# A nanobody against a Parvularcula Hpt domain

The starting design is a nanobody (VHH) modelled against a mostly helical surface of an Hpt domain-containing protein from Parvularcula. All structures and effects on binding described here are computational predictions, not measurements.

Target sequence: MTDQAIDFDHLDRYVAGDAALRDEVLTIFEGQVARCLRLLNPEGPNEEWRSIAHALKGASRGIGAWTVGAYCERAEKMTGTDEDVFEVRVALKEQIQSSVDEALTAIRELRRTA

Starting nanobody: QVQLQESGGGLEQPGGSLRLSCATSGVFDIIVVMGWYRQAPGKQRELVATFIGVRRKKYADFVEGRFTISRDNAKNTVYLQMNGLRPEDTAVYYCHAKLVSLTTDKVESYWGQGTQVTVSS

Structure prediction before any mutation:
Amino acid sequence: MTDQAIDFDHLDRYVAGDAALRDEVLTIFEGQVARCLRLLNPEGPNEEWRSIAHALKGASRGIGAWTVGAYCERAEKMTGTDEDVFEVRVALKEQIQSSVDEALTAIRELRRTA
Amino acid sequence: QVQLQESGGGLEQPGGSLRLSCATSGVFDIIVVMGWYRQAPGKQRELVATFIGVRRKKYADFVEGRFTISRDNAKNTVYLQMNGLRPEDTAVYYCHAKLVSLTTDKVESYWGQGTQVTVSS
Repeated sequence: MTDQAIDFDHLDRYVAGDAALRDEVLTIFEGQVARCLRLLNPEGPNEEWRSIAHALKGASRGIGAWTVGAYCERAEKMTGTDEDVFEVRVALKEQIQSSVDEALTAIRELRRTA
Repeated sequence: QVQLQESGGGLEQPGGSLRLSCATSGVFDIIVVMGWYRQAPGKQRELVATFIGVRRKKYADFVEGRFTISRDNAKNTVYLQMNGLRPEDTAVYYCHAKLVSLTTDKVESYWGQGTQVTVSS
């Protein structure tokens, strides 16, 4: 196991070593996270916040972006009327964005060296 | 065992400047809020300025642009630059943080010991 932003052993197993399929899956991930991050609103309704965090979690775990997935799982639980919910959502979205940026950098590096 | 350590307080003239620092030590995963409150004798503790997350800033109305909050993420340190000081800014200034461990769902609140800021009349 590695501390890389993407677990490439997992990803390669997922796509059965097919480099063209891998690239397609990564392209889908890039589109999904961009859209989801634009829609992920700390001030938004609980159901909308939960749904977007859930989608990000699934997309991230699919490609082996475990750190992104962990933050998204935590974000998915941040619902309710507690005064801390908004503040935690702001902090978690920032962590999700930062870890997504690291994953995107790993994808760019993979494509440069492939 | 998270600890907050303030520094930078002191005595200043009206119109002067001070820079407060607050360093965080201990184990945590996410800073939820980190910033400054103050308490003058006989008054309730009140927000001065805070980060929500690492990018969003919030200031109390009385700051009126005179104070600026900033941070050094590498050192887990937050600063309060205080310009245009007035006698009514005299107070004990407290560092405050809400922190989260990834292994718990709970937000925990921490306070520093305070640093005295005195602006002469």

Residues are numbered sequentially along each chain, without an antibody numbering scheme. In the binder's CDR1, I30 rests on target Y71, V32 on target E87 and V88, and V33 on E87. In CDR2, I52 lies against target E87 and V90, while V54 and R55 make backbone hydrogen bonds to target E94. In CDR3, K98 forms salt bridges with target D84 and E87, and V107 leans on D84. Binder S101, L102 and D105 meet target R74 through a backbone hydrogen bond, packing and a salt bridge, respectively.

Every mutation is in the binder. Each mutant is built on, and compared with, the best design so far, called the reference.

## CDR1 and CDR2 against the helices

With the reference as the baseline, G53K sharply lowers predicted affinity. The CDR2 glycine only grazes target V90, A91 and E94, and the lysine mutant has no reliable pose. Glycine may be needed because it leaves room beside the helix, or because it permits a backbone turn that other residues resist.

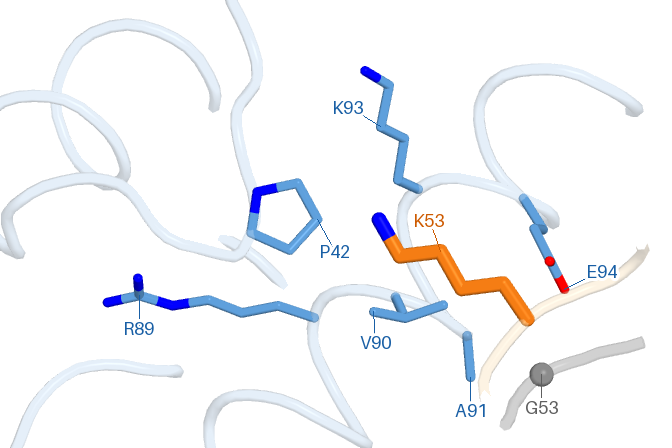
G53K laid onto the reference pose near target V90, A91 and E94, with the old side chain gray, the new one orange and target residues blue. Dashes in these pictures mark polar contacts in a single prediction; some don't hold up in repeat predictions, and the text doesn't count them.

Once I30Q is in place, the binder is expected to bind much more loosely. Residue 30 leaves target Y71 for R74, and the whole pose shifts. Binder I31, V32 and I52 find new contacts with target Q95, L92 and A91. However, binder D105 loses its salt bridge to R74, and V32 and R55 stop packing on target E87 and E94. The new contacts apparently do not repay those losses.

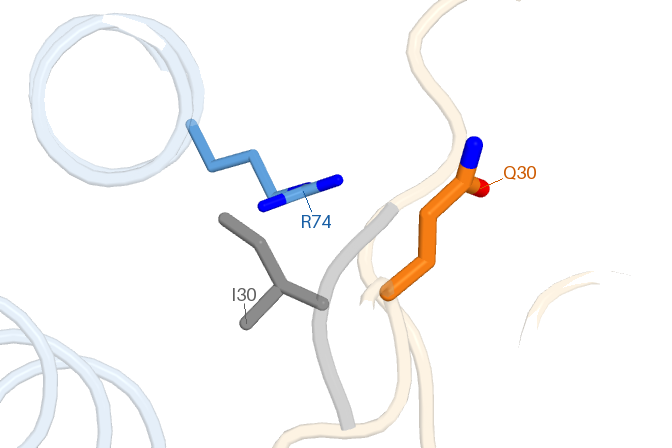
I30Q beside target R74, with the reference laid onto the mutant's pose.

Versus the reference, I30P is predicted to be about as good a binder. Proline makes no lasting contact with the target, so the packing on Y71 at this position seems dispensable. Nearby contacts adjust: binder V32 trades target E87 for A91, I52 reaches target F86, and K98 packs on E87. The reference is kept.

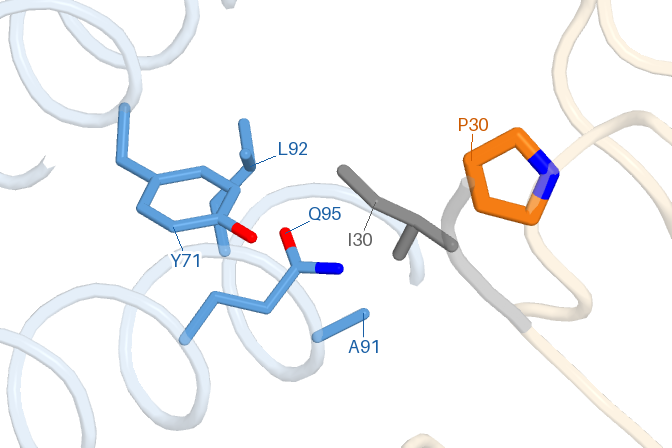
I30P with target Y71, A91, L92 and Q95.

R56V causes a large drop in predicted affinity. The CDR2 arginine lightly touches target E43, F86, V90 and E94, whereas valine brushes only V90. Its binder neighbor R55 also loses both its backbone hydrogen bond and its packing with E94. A long, positive side chain between these glutamates may hold the loop in place despite making little close contact.

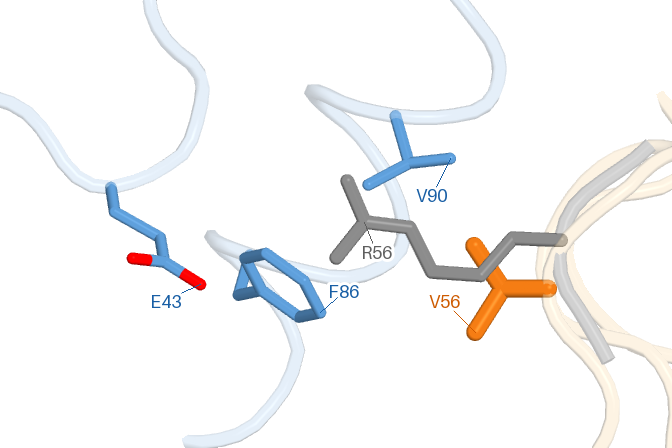
R56V with target E43, F86 and V90.

With I30L, the binder is modelled to bind far more loosely. Leucine moves from target Y71 to R74 as glutamine does, with the same shift in pose and the same contacts gained and lost. Polarity therefore cannot explain both results. Since proline gives up Y71 harmlessly, the likelier cause is the rearrangement that accompanies these longer-reaching side chains.

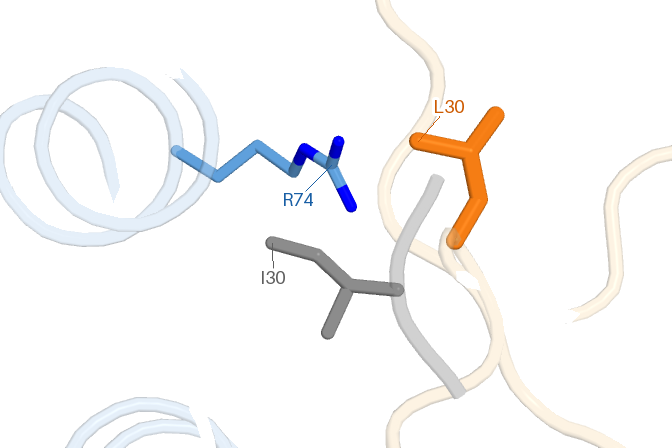
I30L beside target R74, with the reference laid onto the mutant's pose.

Compared with the reference, I52R is probably a much weaker binder. Isoleucine packs on target E87 and V90, while the arginine mutant cannot be placed with confidence. Although a positive charge might seem to suit E87, this site appears to favor compact, nonpolar packing.

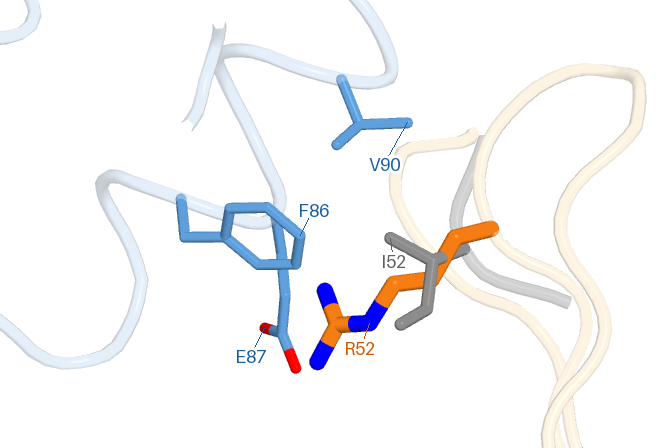
I52R laid onto the reference pose near target F86, E87 and V90.

V33I+G53Y+S101L+T103G greatly lowers predicted affinity. In the reference, V33 packs on target E87, S101 bonds through its backbone to R74, and T103 has no steady partner. The mutant yields no dependable pose. Replacing G53 is a plausible cause, but its effect cannot be separated from the rest.

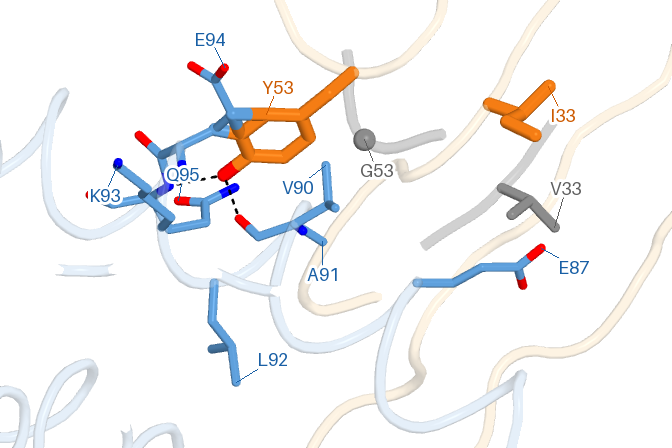
G53Y and V33I with target E87, V90, A91, E94 and Q95.

Carrying G53I+R55E+R56K+L102I, the binder is expected to bind much more loosely. No trustworthy pose emerges to compare with the old contacts of R55 on target E94 and L102 on target R74. Besides replacing the glycine, the mutant puts a negative charge near E94, which could repel it. No single mutation can be blamed.

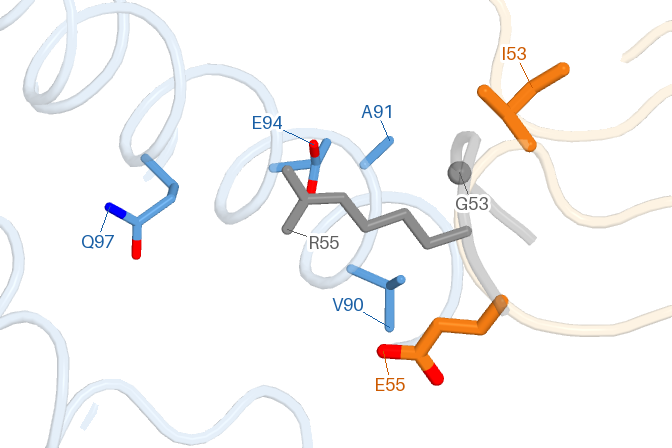
R55E and G53I with target V90, A91, E94 and Q97.

## The loops around target R74 and A91

Versus the reference, S101P is probably an equally good binder. Proline, which has no backbone NH to donate, loses the serine's backbone hydrogen bond to target R74. Meanwhile binder D29 gains a salt bridge to the same arginine, which may compensate. The mutation is not retained.

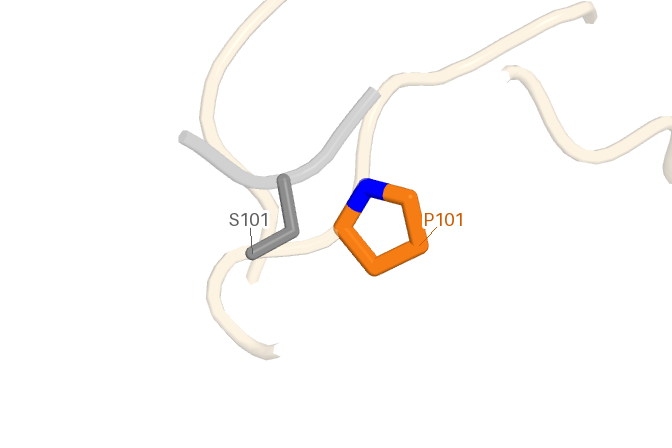
S101P, with no target residue close enough to be drawn.

G53T lowers predicted affinity by a wide margin. The glycine's light touch on target V90, A91 and E94 again gives way to an unresolved pose. Threonine is small and uncharged, so the trouble seen with lysine probably goes beyond length or charge. Even a modest side chain may crowd the helix or strain the turn.

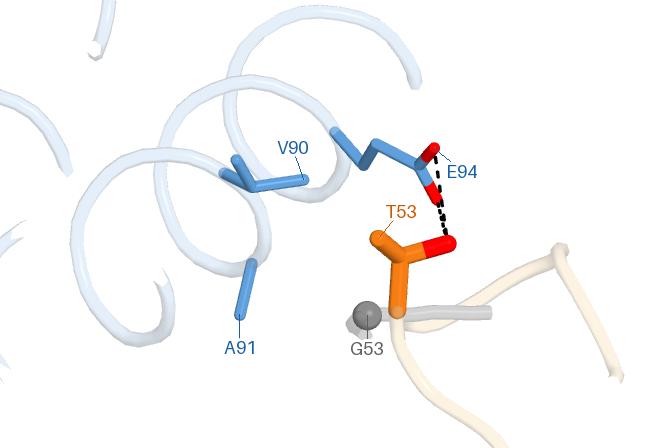
G53T with target V90, A91 and E94.

Once V100F is introduced, the binder is predicted to bind more tightly. This CDR3 valine scarcely reaches target R74, whereas phenylalanine packs on R74, M78 and V88. The ring probably covers a nonpolar patch formed by methionine, valine and the hydrocarbon stem of arginine, which the shorter side chain leaves open. V100F becomes the reference.

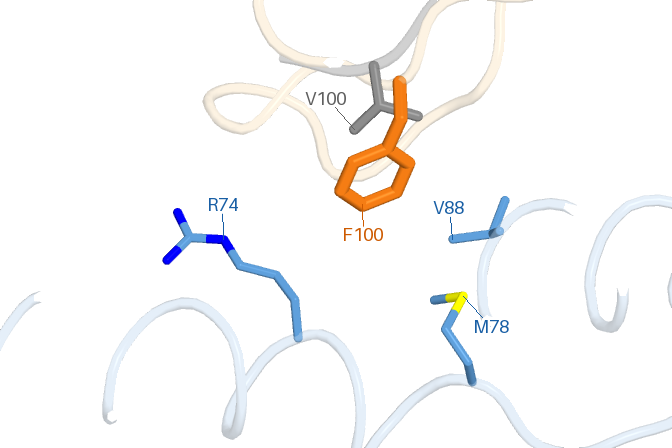
V100F with target R74, M78 and V88.

Against this new reference, F28T is probably an equivalent binder. Neither side chain at this CDR1 position holds a contact with the target, so losing the ring costs no steady interaction. Phenylalanine stays.

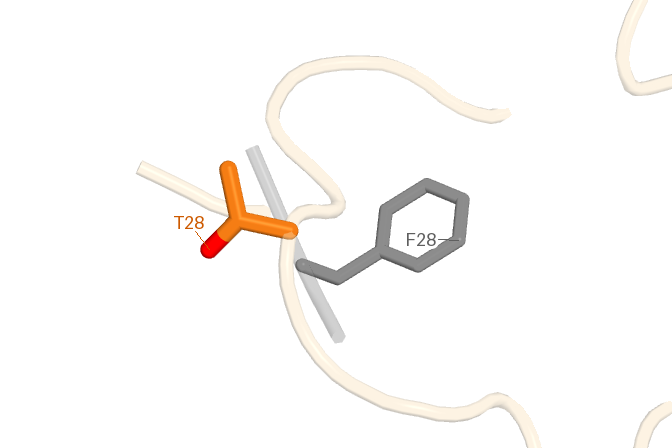
F28T, with no target residue close enough to be drawn.

## The charged rim and its neighbors

With the reference as the baseline, V33K+V54Q+D105L+V107T raises predicted affinity. K33 turns simple packing on target E87 into a salt bridge. Q54 keeps the backbone hydrogen bond to target E94 and adds packing there. T107 still rests on target D84, but now also hydrogen-bonds to it. L105 gives up the aspartate's salt bridge and packs on target R74 and K77, presumably along their hydrocarbon stems. Binder F100 also reaches target L92.

These changes bring polar partners to acidic residues and a nonpolar partner to long basic ones, though their individual shares of the gain are unknown. All four are carried forward with V100F as the reference.

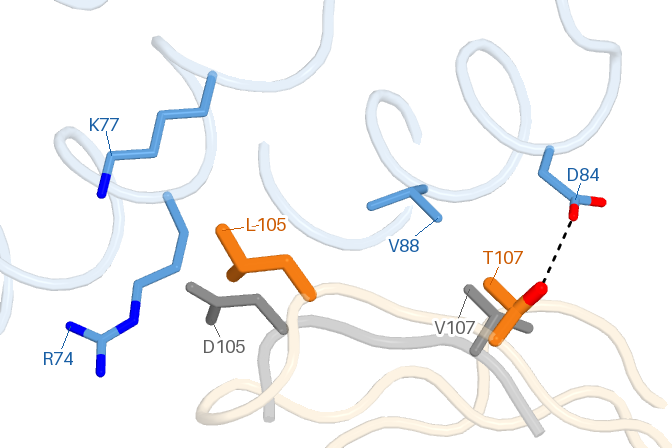
D105L and V107T with target R74, K77, D84 and V88.

With I31L+G53Y+Q54D+R55L, the binder is expected to bind far more loosely. Y53 does find a place, packing on target A91 and E94 and hydrogen-bonding to Q95. Yet positions 54 and 55 both lose their backbone bonds to E94: D54 packs on target V90 instead, and L55 has no steady contact. L31 also loses a faint touch on A91. Displacement of CDR2 from E94 may outweigh the tyrosine's new contacts, but the responsible mutation is not isolated.

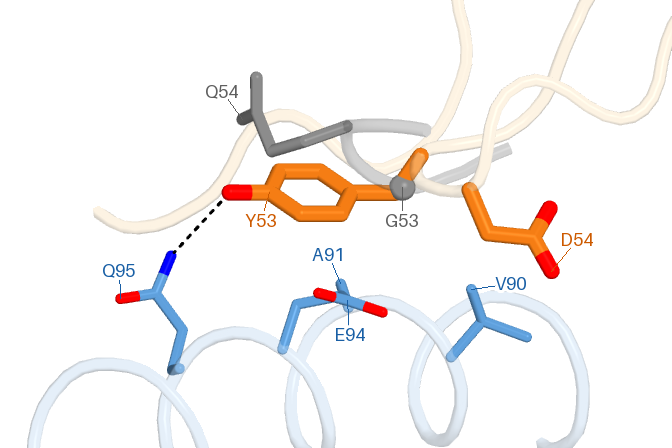
G53Y and Q54D with target V90, A91, E94 and Q95.

Versus the reference, L105A is probably the weaker binder. Alanine still touches target R74 but no longer reaches K77. Binder F100 regains packing on R74, while I52 loses target F86. This single change suggests that leucine's reach across both basic side chains is useful, so L105 stays.

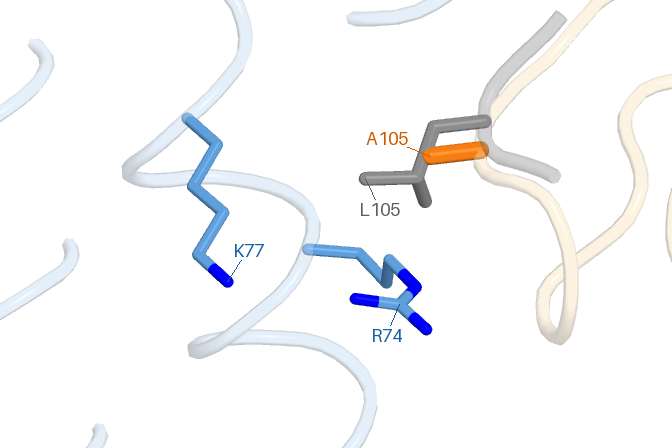
L105A with target R74 and K77.

K33R keeps predicted affinity near baseline. Arginine preserves the salt bridge to target E87 and adds one to target E83. The extra pairing brings no clear benefit, perhaps because exposed charges are already well served by water. Lysine remains in the reference.

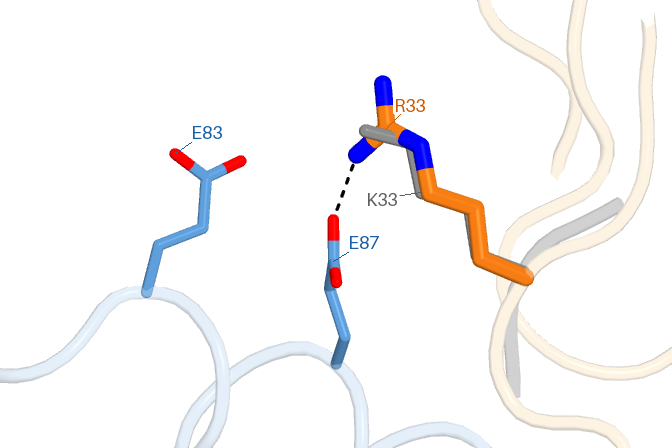
K33R with target E83 and E87.

Once V32R+I52L+G53F+K98D is introduced, the binder is predicted to bind much more loosely. The mutant has no credible pose. In the reference, V32 packs on target V88 and A91, I52 on F86, E87 and V90, and K98 pairs with D84 and E87. Charging a nonpolar contact, replacing the glycine and setting an aspartate among acids could each do harm, and their effects cannot be disentangled.

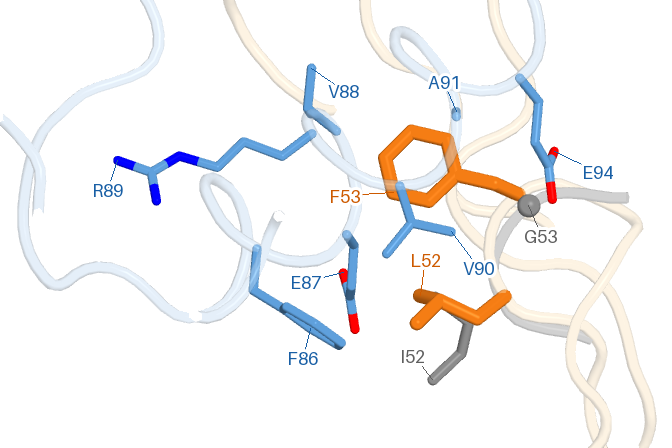
G53F and I52L laid onto the reference pose near target F86, E87, V90, A91 and E94.

Compared with the reference, K33R+F100L+K106L+T107V is probably the weaker binder. R33 keeps the salt bridge to target E87, and position 106 has no steady contact before or after. L100 retains target V88 and L92 but loses M78, V107 loses the hydrogen bond to D84, and binder L102 comes off target Y71. As K33R alone is neutral, the lost ring and hydroxyl are plausible causes, though neither is isolated here.

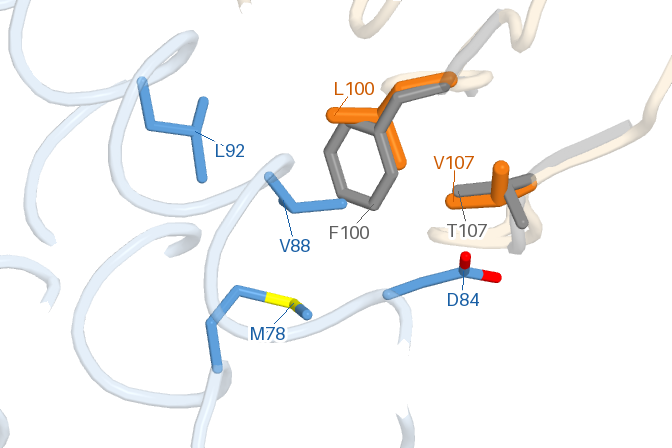
F100L and T107V with target M78, D84, V88 and L92.

## What the target surface favors

The best design overall is V33K+V54Q+V100F+D105L+V107T. Its interface is modelled with confidence, and it is predicted to bind far better than the start.

Final nanobody: QVQLQESGGGLEQPGGSLRLSCATSGVFDIIVKMGWYRQAPGKQRELVATFIGQRRKKYADFVEGRFTISRDNAKNTVYLQMNGLRPEDTAVYYCHAKLFSLTTLKTESYWGQGTQVTVSS

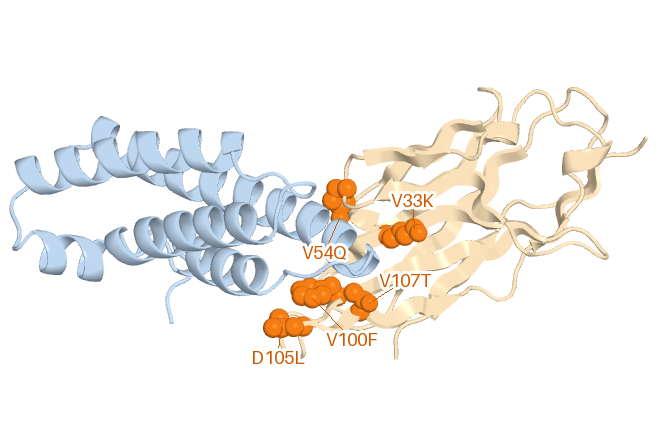
The whole final complex, with the target pale blue, the binder pale orange and side chains that differ from the start shown as orange spheres.

The predictions favor a nonpolar center with well-matched edges. An aromatic ring at binder position 100 covers target M78, V88 and L92, and V100F is the only improvement traced to a single mutation. Binder V32 packs on target V88 and A91, and I52 on F86, E87 and V90. Leucines at 102 and 105 lie across target Y71, R74 and K77, with alanine at 105 apparently too short.

The target's acidic residues suit positive charges and hydrogen-bond donors. Lysine or arginine at binder position 33 pairs with E87, K98 with D84 and E87, and T107 bonds to D84. Binder R56 forms a salt bridge with target E43 and packs on F86, while Q54 and R55 hold target E94 through backbone hydrogen bonds.

The predictions argue for keeping G53, since every mutant that replaces it fares far worse. They also disfavor arginine at 52, valine at 56, and glutamine or leucine at 30. Acidic residues at 54, 55 or 98 deserve caution because they would face target acids, although they appear only in combined mutants. Threonine at 28 and proline at 30 or 101 are each tolerated, without a predicted gain.